The target is a bacterial YchJ-like middle NTF2-like domain-containing protein.

Target sequence: MRTASTAERLMRSRFSAFAVHDAAYLLRSWHPSTRPEEIDFDPRLRWTRLEILGTTDGTPFHTEGTVEFRAHYTVRGEEGSQHENSRFARVDGAWVYVDAME

Starting nanobody, numbered sequentially along the chain: QVQLVESGGGLVQAGGSLRLSCAASRRSFSNYDMAWFRQAPGKEREFVAKINYRGSSTTYGDSVKGRFTISRDKGKNTVYLQMDSLKPEDTAVYYCAALPYGLRDNNEHLFDYWGQGTQVTVSS

The two are predicted to dock like this:
Amino acid sequence: MRTASTAERLMRSRFSAFAVHDAAYLLRSWHPSTRPEEIDFDPRLRWTRLEILGTTDGTPFHTEGTVEFRAHYTVRGEEGSQHENSRFARVDGAWVYVDAME
Amino acid sequence: QVQLVESGGGLVQAGGSLRLSCAASRRSFSNYDMAWFRQAPGKEREFVAKINYRGSSTTYGDSVKGRFTISRDKGKNTVYLQMDSLKPEDTAVYYCAALPYGLRDNNEHLFDYWGQGTQVTVSS
Repeated sequence: MRTASTAERLMRSRFSAFAVHDAAYLLRSWHPSTRPEEIDFDPRLRWTRLEILGTTDGTPFHTEGTVEFRAHYTVRGEEGSQHENSRFARVDGAWVYVDAME
Repeated sequence: QVQLVESGGGLVQAGGSLRLSCAASRRSFSNYDMAWFRQAPGKEREFVAKINYRGSSTTYGDSVKGRFTISRDKGKNTVYLQMDSLKPEDTAVYYCAALPYGLRDNNEHLFDYWGQGTQVTVSS
């Protein structure tokens, strides 16, 4: 089973999964304490581009990290973007998404 | 298909309180950020309050901050708006809305799911 080597690589793979509506990948790469029961993709929301703005920790030698990014989207044809700083951690050796920092 | 249903509206005197409820029939909404908006006659729809999917973060419009409290009960799949110290200016139809999964914004144009609304009338 392949797993991301860094938190940033995990973030990039999760963005792709959002864009193609891969719920199974999103759920298994989600920290158990914050994982939703299911994901219901809105077909009118399309994720189009990811900009990585910075990271803290999250290397192969860390157990926690953050990834700050701007995710671009369209909703009903209107363009927008969302700036976030997300937390990542290892669970059983694999990087998983935890939640967004406030 | 009706997926969000508001209740709890009515007539109340200024200074009074009301609690609105928004029942979601779709279990996946327990994982959505949820919001209340309101619209008075002849005015644009106004953001009132939003609560994130975990219930850990809330945001309020300036005109209601300190008087209104949004909360949710994930077990009942229901979102609440406690409205205290009501003023005649709070008279409006109140709408519950759900933000598309993944978005975390207060802009009404991003919300895809809306209830039918419940009327709140505050008399002086």

Nothing here is measured in a lab: the structures are computed, and each effect is judged from the predicted interface.

## Variant 1: H109L

The starting nanobody is the first reference. Its H109, in CDR3, makes a backbone hydrogen bond to target R76. Predicted affinity following H109L turns out about the same, so the reference stays.

L109 lies against target V75 and E78 and loses the bond. Hydrogen bonds appear to target E37 and Y73, while binder S28 and P100 lose contacts. These gains and losses may cancel.

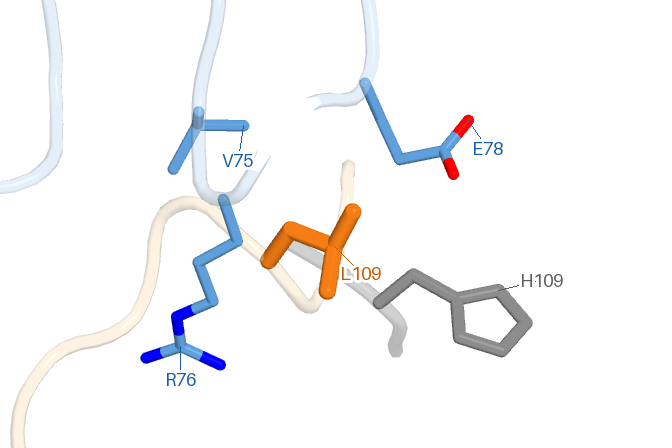
H109L near target V75, R76 and E78, with the old side chain gray, the new one orange and target residues blue. Dashes in these pictures mark polar contacts in a single prediction; the text goes by what most predictions agree on, which may be fewer bonds.

## Variant 2: Y53I

Binder Y53, in CDR2, only grazes target T34. When Y53I is introduced into the reference, modelled binding declines, and the change is dropped.

The variant cannot be placed reliably on the target, and the tyrosine's faint contact does not explain the loss.

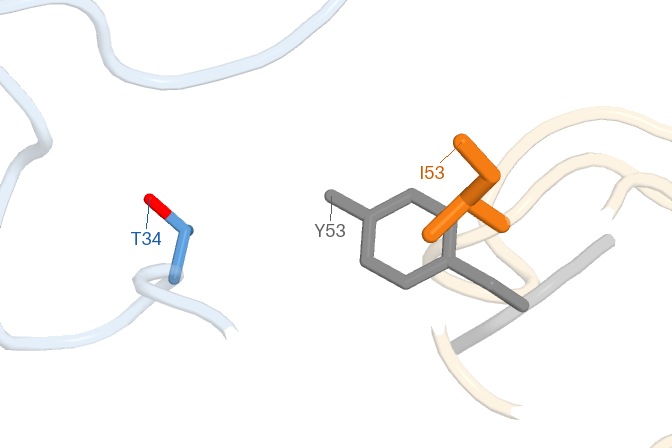
Y53I beside target T34.

## Variant 3: R26K

Binder R26, in CDR1, forms a salt bridge with target D40. The predicted affinity conferred by R26K roughly equals that of the reference, which keeps R26.

Lysine preserves the positive charge, which may be enough here, but the structure is too uncertain to show whether the bridge survives.

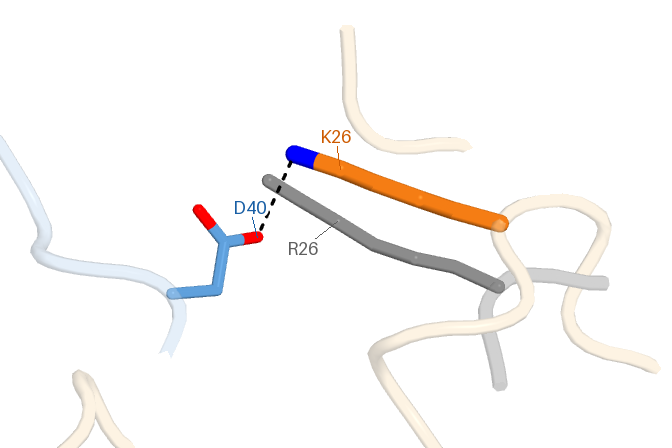
R26K with target D40.

## Variant 4: Y101W

Binder Y101, in CDR3, rests on a hydrophobic patch formed by target F18, W30 and I39. Computed affinity following Y101W turns out much higher, and this variant becomes the reference.

W101 meets the same residues, and its larger ring probably covers them more fully. Other gains may contribute: binder N31 hydrogen-bonds to the backbone of target E37, binder Y53 settles against target T34, and binder Y113 bonds to target R44.

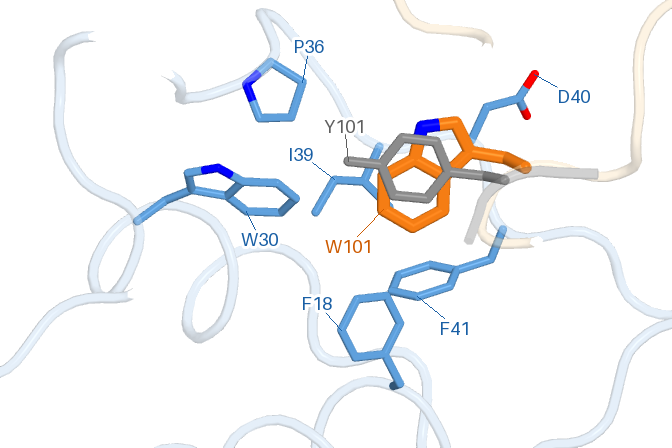
Y101W among target F18, W30, P36, I39, D40 and F41.

## Variant 5: Y53W

Binder Y53 now lies against target T34 and P36 and hydrogen-bonds to the T34 backbone. When Y53W enters the reference, predicted binding declines, so tyrosine stays.

W53 keeps only the P36 contact, and the recently gained bonds from binder N31 and Y113 disappear. Tryptophan is bulkier and has no hydroxyl, so it probably cannot reproduce tyrosine's fit at T34.

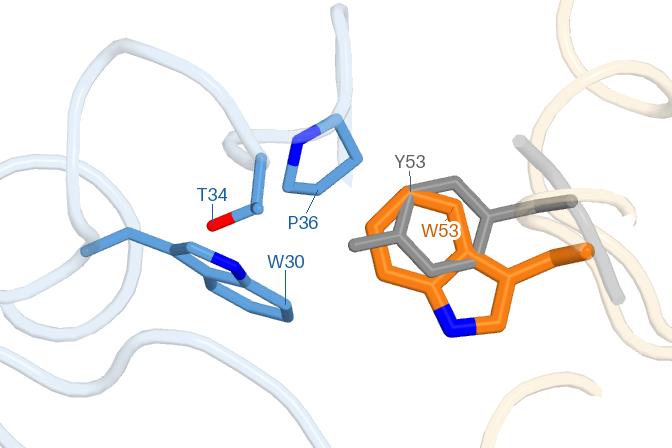
Y53W near target W30, T34 and P36.

## Variant 6: H109L

With W101 in the binder, H109 still makes its backbone hydrogen bond to target R76. The modelled affinity conferred by H109L trails that of the reference by a wide margin, and H109 is retained.

L109 keeps the backbone bond. Binder S28 gains contact with target E38, and binder Y113 loses its bond to target R44. These small shifts do not readily explain so large a drop from a change that was neutral in the starting nanobody.

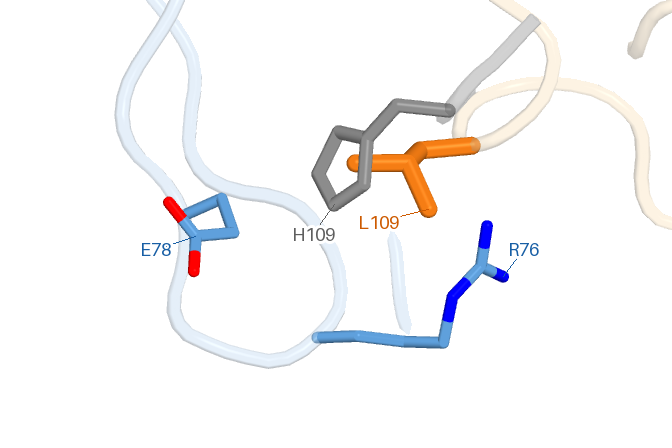
H109L beside target R76 and E78.

## Variant 7: L103V

Binder L103, in CDR3, nestles against target L45, W47 and Y73. Predicted affinity following L103V turns out much lower, and the change is discarded.

V103 reaches only L45. The shorter side chain probably leaves the two aromatic residues poorly covered, and new contacts elsewhere, with target P36, Y73 and Q82, appear not to compensate.

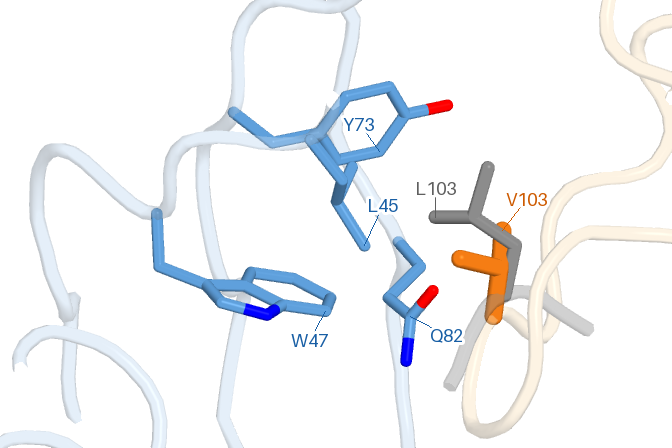
L103V among target L45, W47, Y73 and Q82.

## Variant 8: L103F

This change puts an aromatic ring where binder L103 meets target L45, W47 and Y73. When L103F is introduced, computed binding declines sharply, so leucine stays.

No dependable arrangement of the complex emerges. Since both a smaller and a larger hydrophobic residue fare badly, the site seems to select for leucine's length and shape.

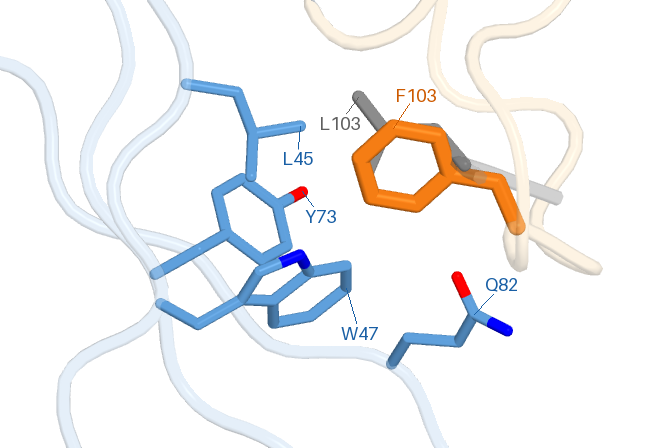
L103F with target L45, W47, Y73 and Q82.

## Variant 9: Y53S

Binder Y53 contacts target T34 and P36 and bonds to the T34 backbone. The predicted affinity conferred by Y53S falls far short of the reference's, and the change is rejected.

The serine's contacts cannot be assigned with confidence. It has a hydroxyl but lacks the ring and its reach. Taken with isoleucine and tryptophan, this suggests that tyrosine's particular combination of shape and polarity matters.

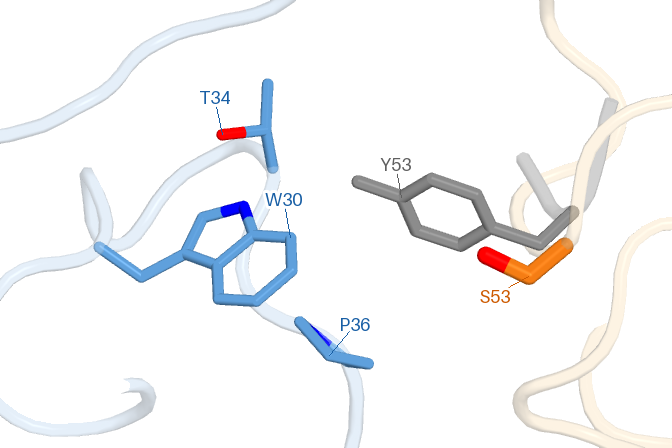
Y53S near target W30, T34 and P36.

## Variant 10: R26E

This change reverses the charge of binder R26, the salt-bridge partner of target D40. Modelled affinity following R26E turns out much lower, so R26 stays.

E26 makes no lasting contact with the target. Binder R27 takes over the bridge to D40, but binder S28 and Y113 lose hydrogen bonds and binder Y53 loses its packing against target T34. Repulsion from D40 is a likely cause, consistent with lysine being tolerated earlier.

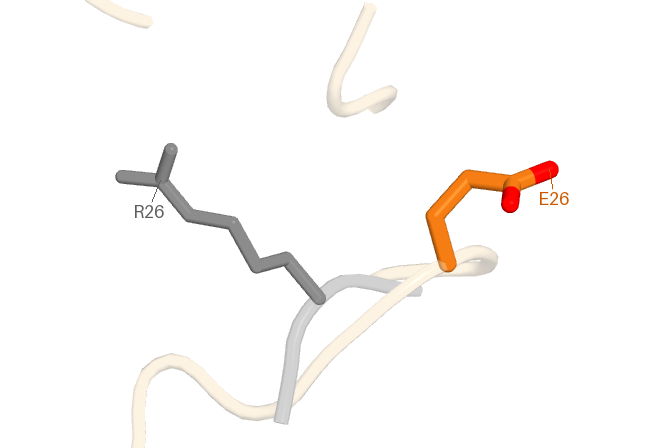
R26E, with the old binder laid onto the new pose and no target residue close enough to draw.

## Variant 11: Y113W

Binder Y113, at the end of CDR3, hydrogen-bonds to target R44. When Y113W is introduced, predicted binding improves, and the variant, carrying Y101W/Y113W, becomes the reference.

W113 gives up that bond and only brushes target D42 and R44. The contacts do not account for the gain.

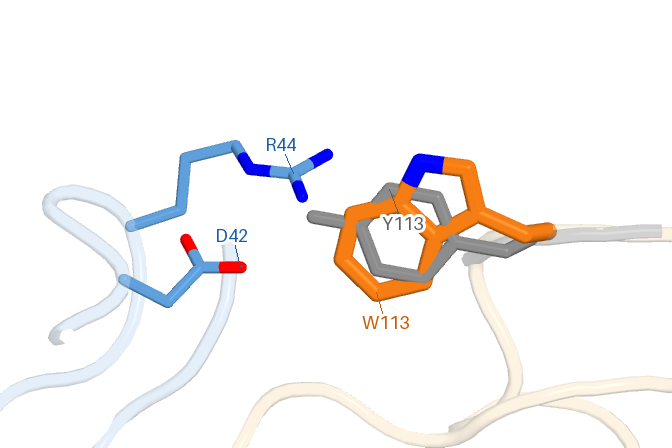
Y113W beside target D42 and R44.

## Variant 12: W101Y

Binder W101 covers target F18, W30 and I39, and this change restores the original tyrosine. The computed affinity conferred by W101Y lags far behind that of the reference, which keeps W101.

The variant's position on the target is uncertain. The outcome fits the idea that this patch favors the larger ring, even with W113 in the binder.

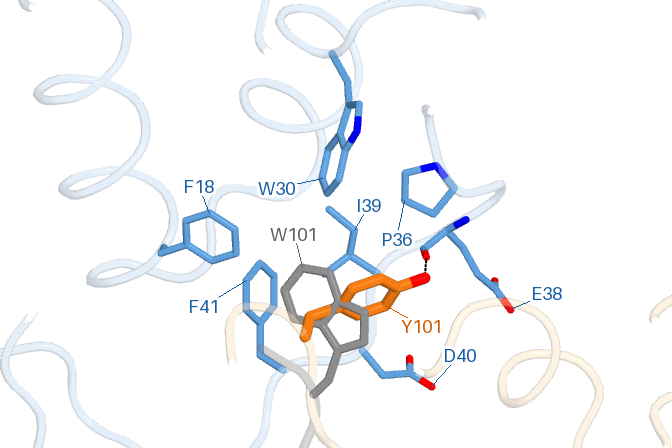
W101Y among target F18, W30, I39 and their neighbors.

## Variant 13: H109L

In the Y101W/Y113W reference, binder H109 retains its backbone hydrogen bond to target R76. Predicted affinity following H109L turns out much lower, and histidine stays.

L109 preserves the bond, while binder S28 gains contact with target E38 and binder Y32 bonds to the backbone of target D40. Again the contacts leave the loss unexplained. The cost of leucine appears to depend on the rest of the binder, showing up in both backgrounds that contain W101.

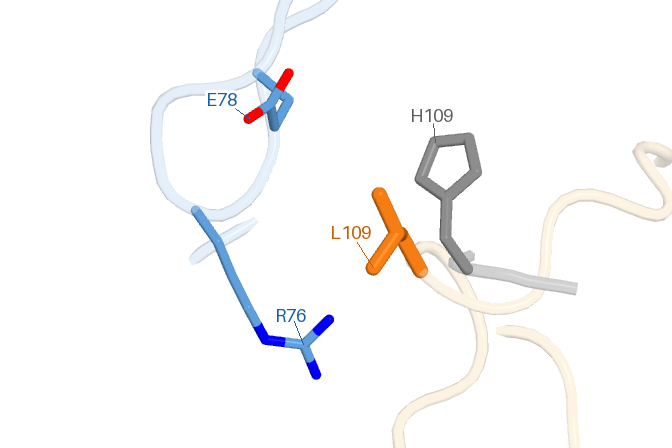
H109L with target R76 and E78.

## Variant 14: Y32H

Binder Y32, in CDR1, leans on target D40 and hydrogen-bonds to it. When Y32H is introduced, modelled binding holds about steady, and the reference is unchanged.

H32 keeps a hydrogen bond to D40 without the packing, and binder W101 gains contact with target F41. A smaller hydrogen-bond donor seems sufficient here.

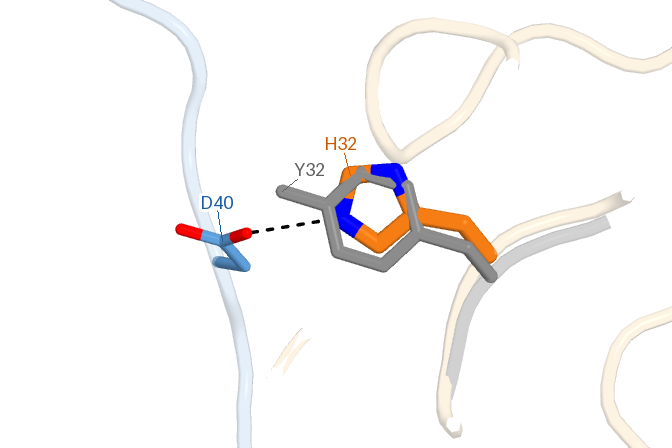
Y32H beside target D40.

## Variant 15: D112L

Binder D112, in CDR3, forms salt bridges with target R44 and R76 but sits close to the negative charge of target D42. The predicted affinity conferred by D112L exceeds that of the reference, and the change is carried forward.

L112 lies against D42 and R44 and makes a backbone hydrogen bond to R44. Binder P100 shifts from target D42 to L45, and binder W101 from target F18 to P36. Binder R104 adds packing against target Q82, while binder R54 loses its bridge to target D99. Nonpolar packing, perhaps helped by relief of the repulsion, seems to outweigh the lost salt bridges.

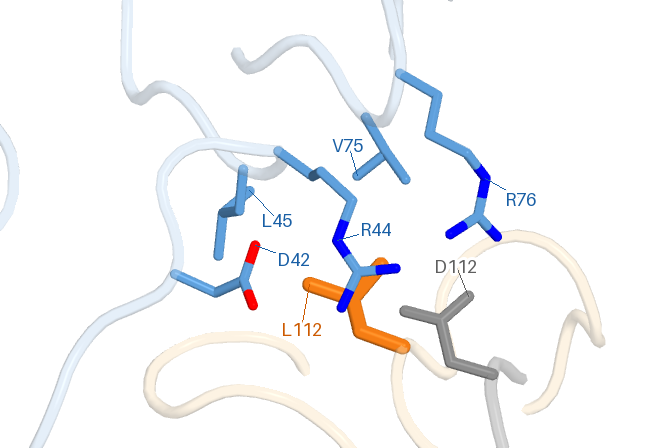
D112L among target D42, R44, L45, V75 and R76.

## Variant 16: W101Y

Binder W101 now rests on target W30, P36 and I39. Computed affinity following W101Y turns out lower, so tryptophan stays.

Y101 touches target E38 and I39 and bonds to the E38 backbone, and binder R54 regains its bridge to target D99. These polar gains probably do not repay the lost coverage of target W30 and P36.

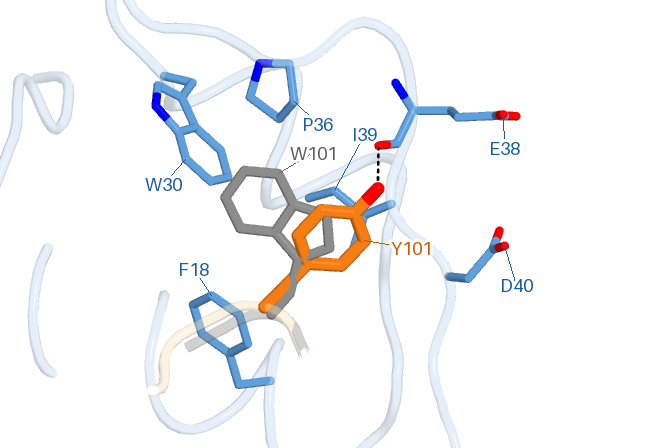
W101Y near target F18, W30, P36, E38, I39 and D40.

## Variant 17: L112N

Binder L112 sits against target D42 and R44, with a backbone hydrogen bond to R44. When L112N is introduced, predicted binding declines steeply, and leucine is kept.

N112 makes only a hydrogen bond to D42. Binder P100 leaves target L45 and binder W113 leaves target D42, although contacts with target F18 and D99 return. Asparagine is also uncharged and similar in size, so leucine's advantage over aspartate likely involves its nonpolar surface and not just the removal of charge.

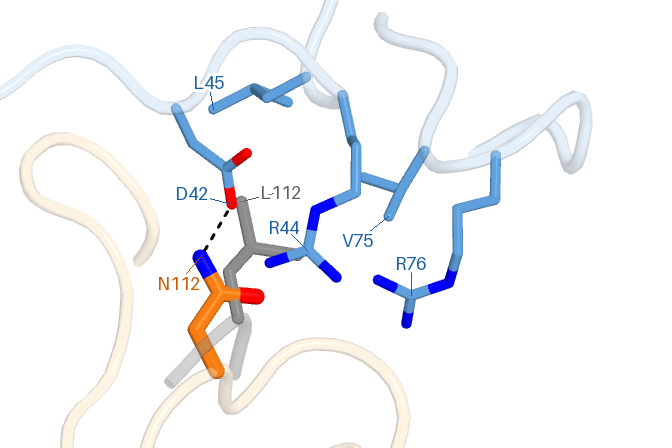
L112N among target D42, R44, L45, V75 and R76.

## Overall best design

The best design carries Y101W/D112L/Y113W and is predicted to bind far better than the starting nanobody, with a confidently modelled interface.

Final sequence: QVQLVESGGGLVQAGGSLRLSCAASRRSFSNYDMAWFRQAPGKEREFVAKINYRGSSTTYGDSVKGRFTISRDKGKNTVYLQMDSLKPEDTAVYYCAALPWGLRDNNEHLFLWWGQGTQVTVSS

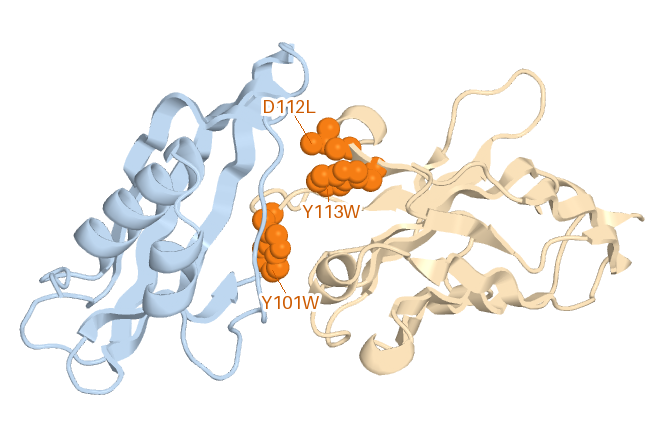
The whole final complex, with the target pale blue, the binder pale orange and the side chains that differ from the start as orange spheres.

## What this target wants

The predictions favor a CDR3 with well-fitted hydrophobic side chains: tryptophan at 101 over target W30, P36 and I39, leucine at 103 against target L45, W47 and Y73, and leucine at 112 along target D42 and R44. That last site suggests that charged target residues can serve as a packing surface. Tryptophan at 113 and, once W101 is present, histidine at 109 are also favored, for reasons the contacts do not reveal.

Around this core, the predictions favor a positive residue at binder position 26 facing target D40, and tyrosine at 53 against target T34 and P36. Either tyrosine or histidine serves at 32. Binder G102 and R104 bond to target Q82, and R104 pairs with target E84, but no variant tests their importance.

The changes to avoid in the binder are a negative charge at 26, isoleucine, serine or tryptophan at 53, a return to tyrosine at 101, valine or phenylalanine at 103, leucine at 109 alongside W101, and aspartate or asparagine at 112.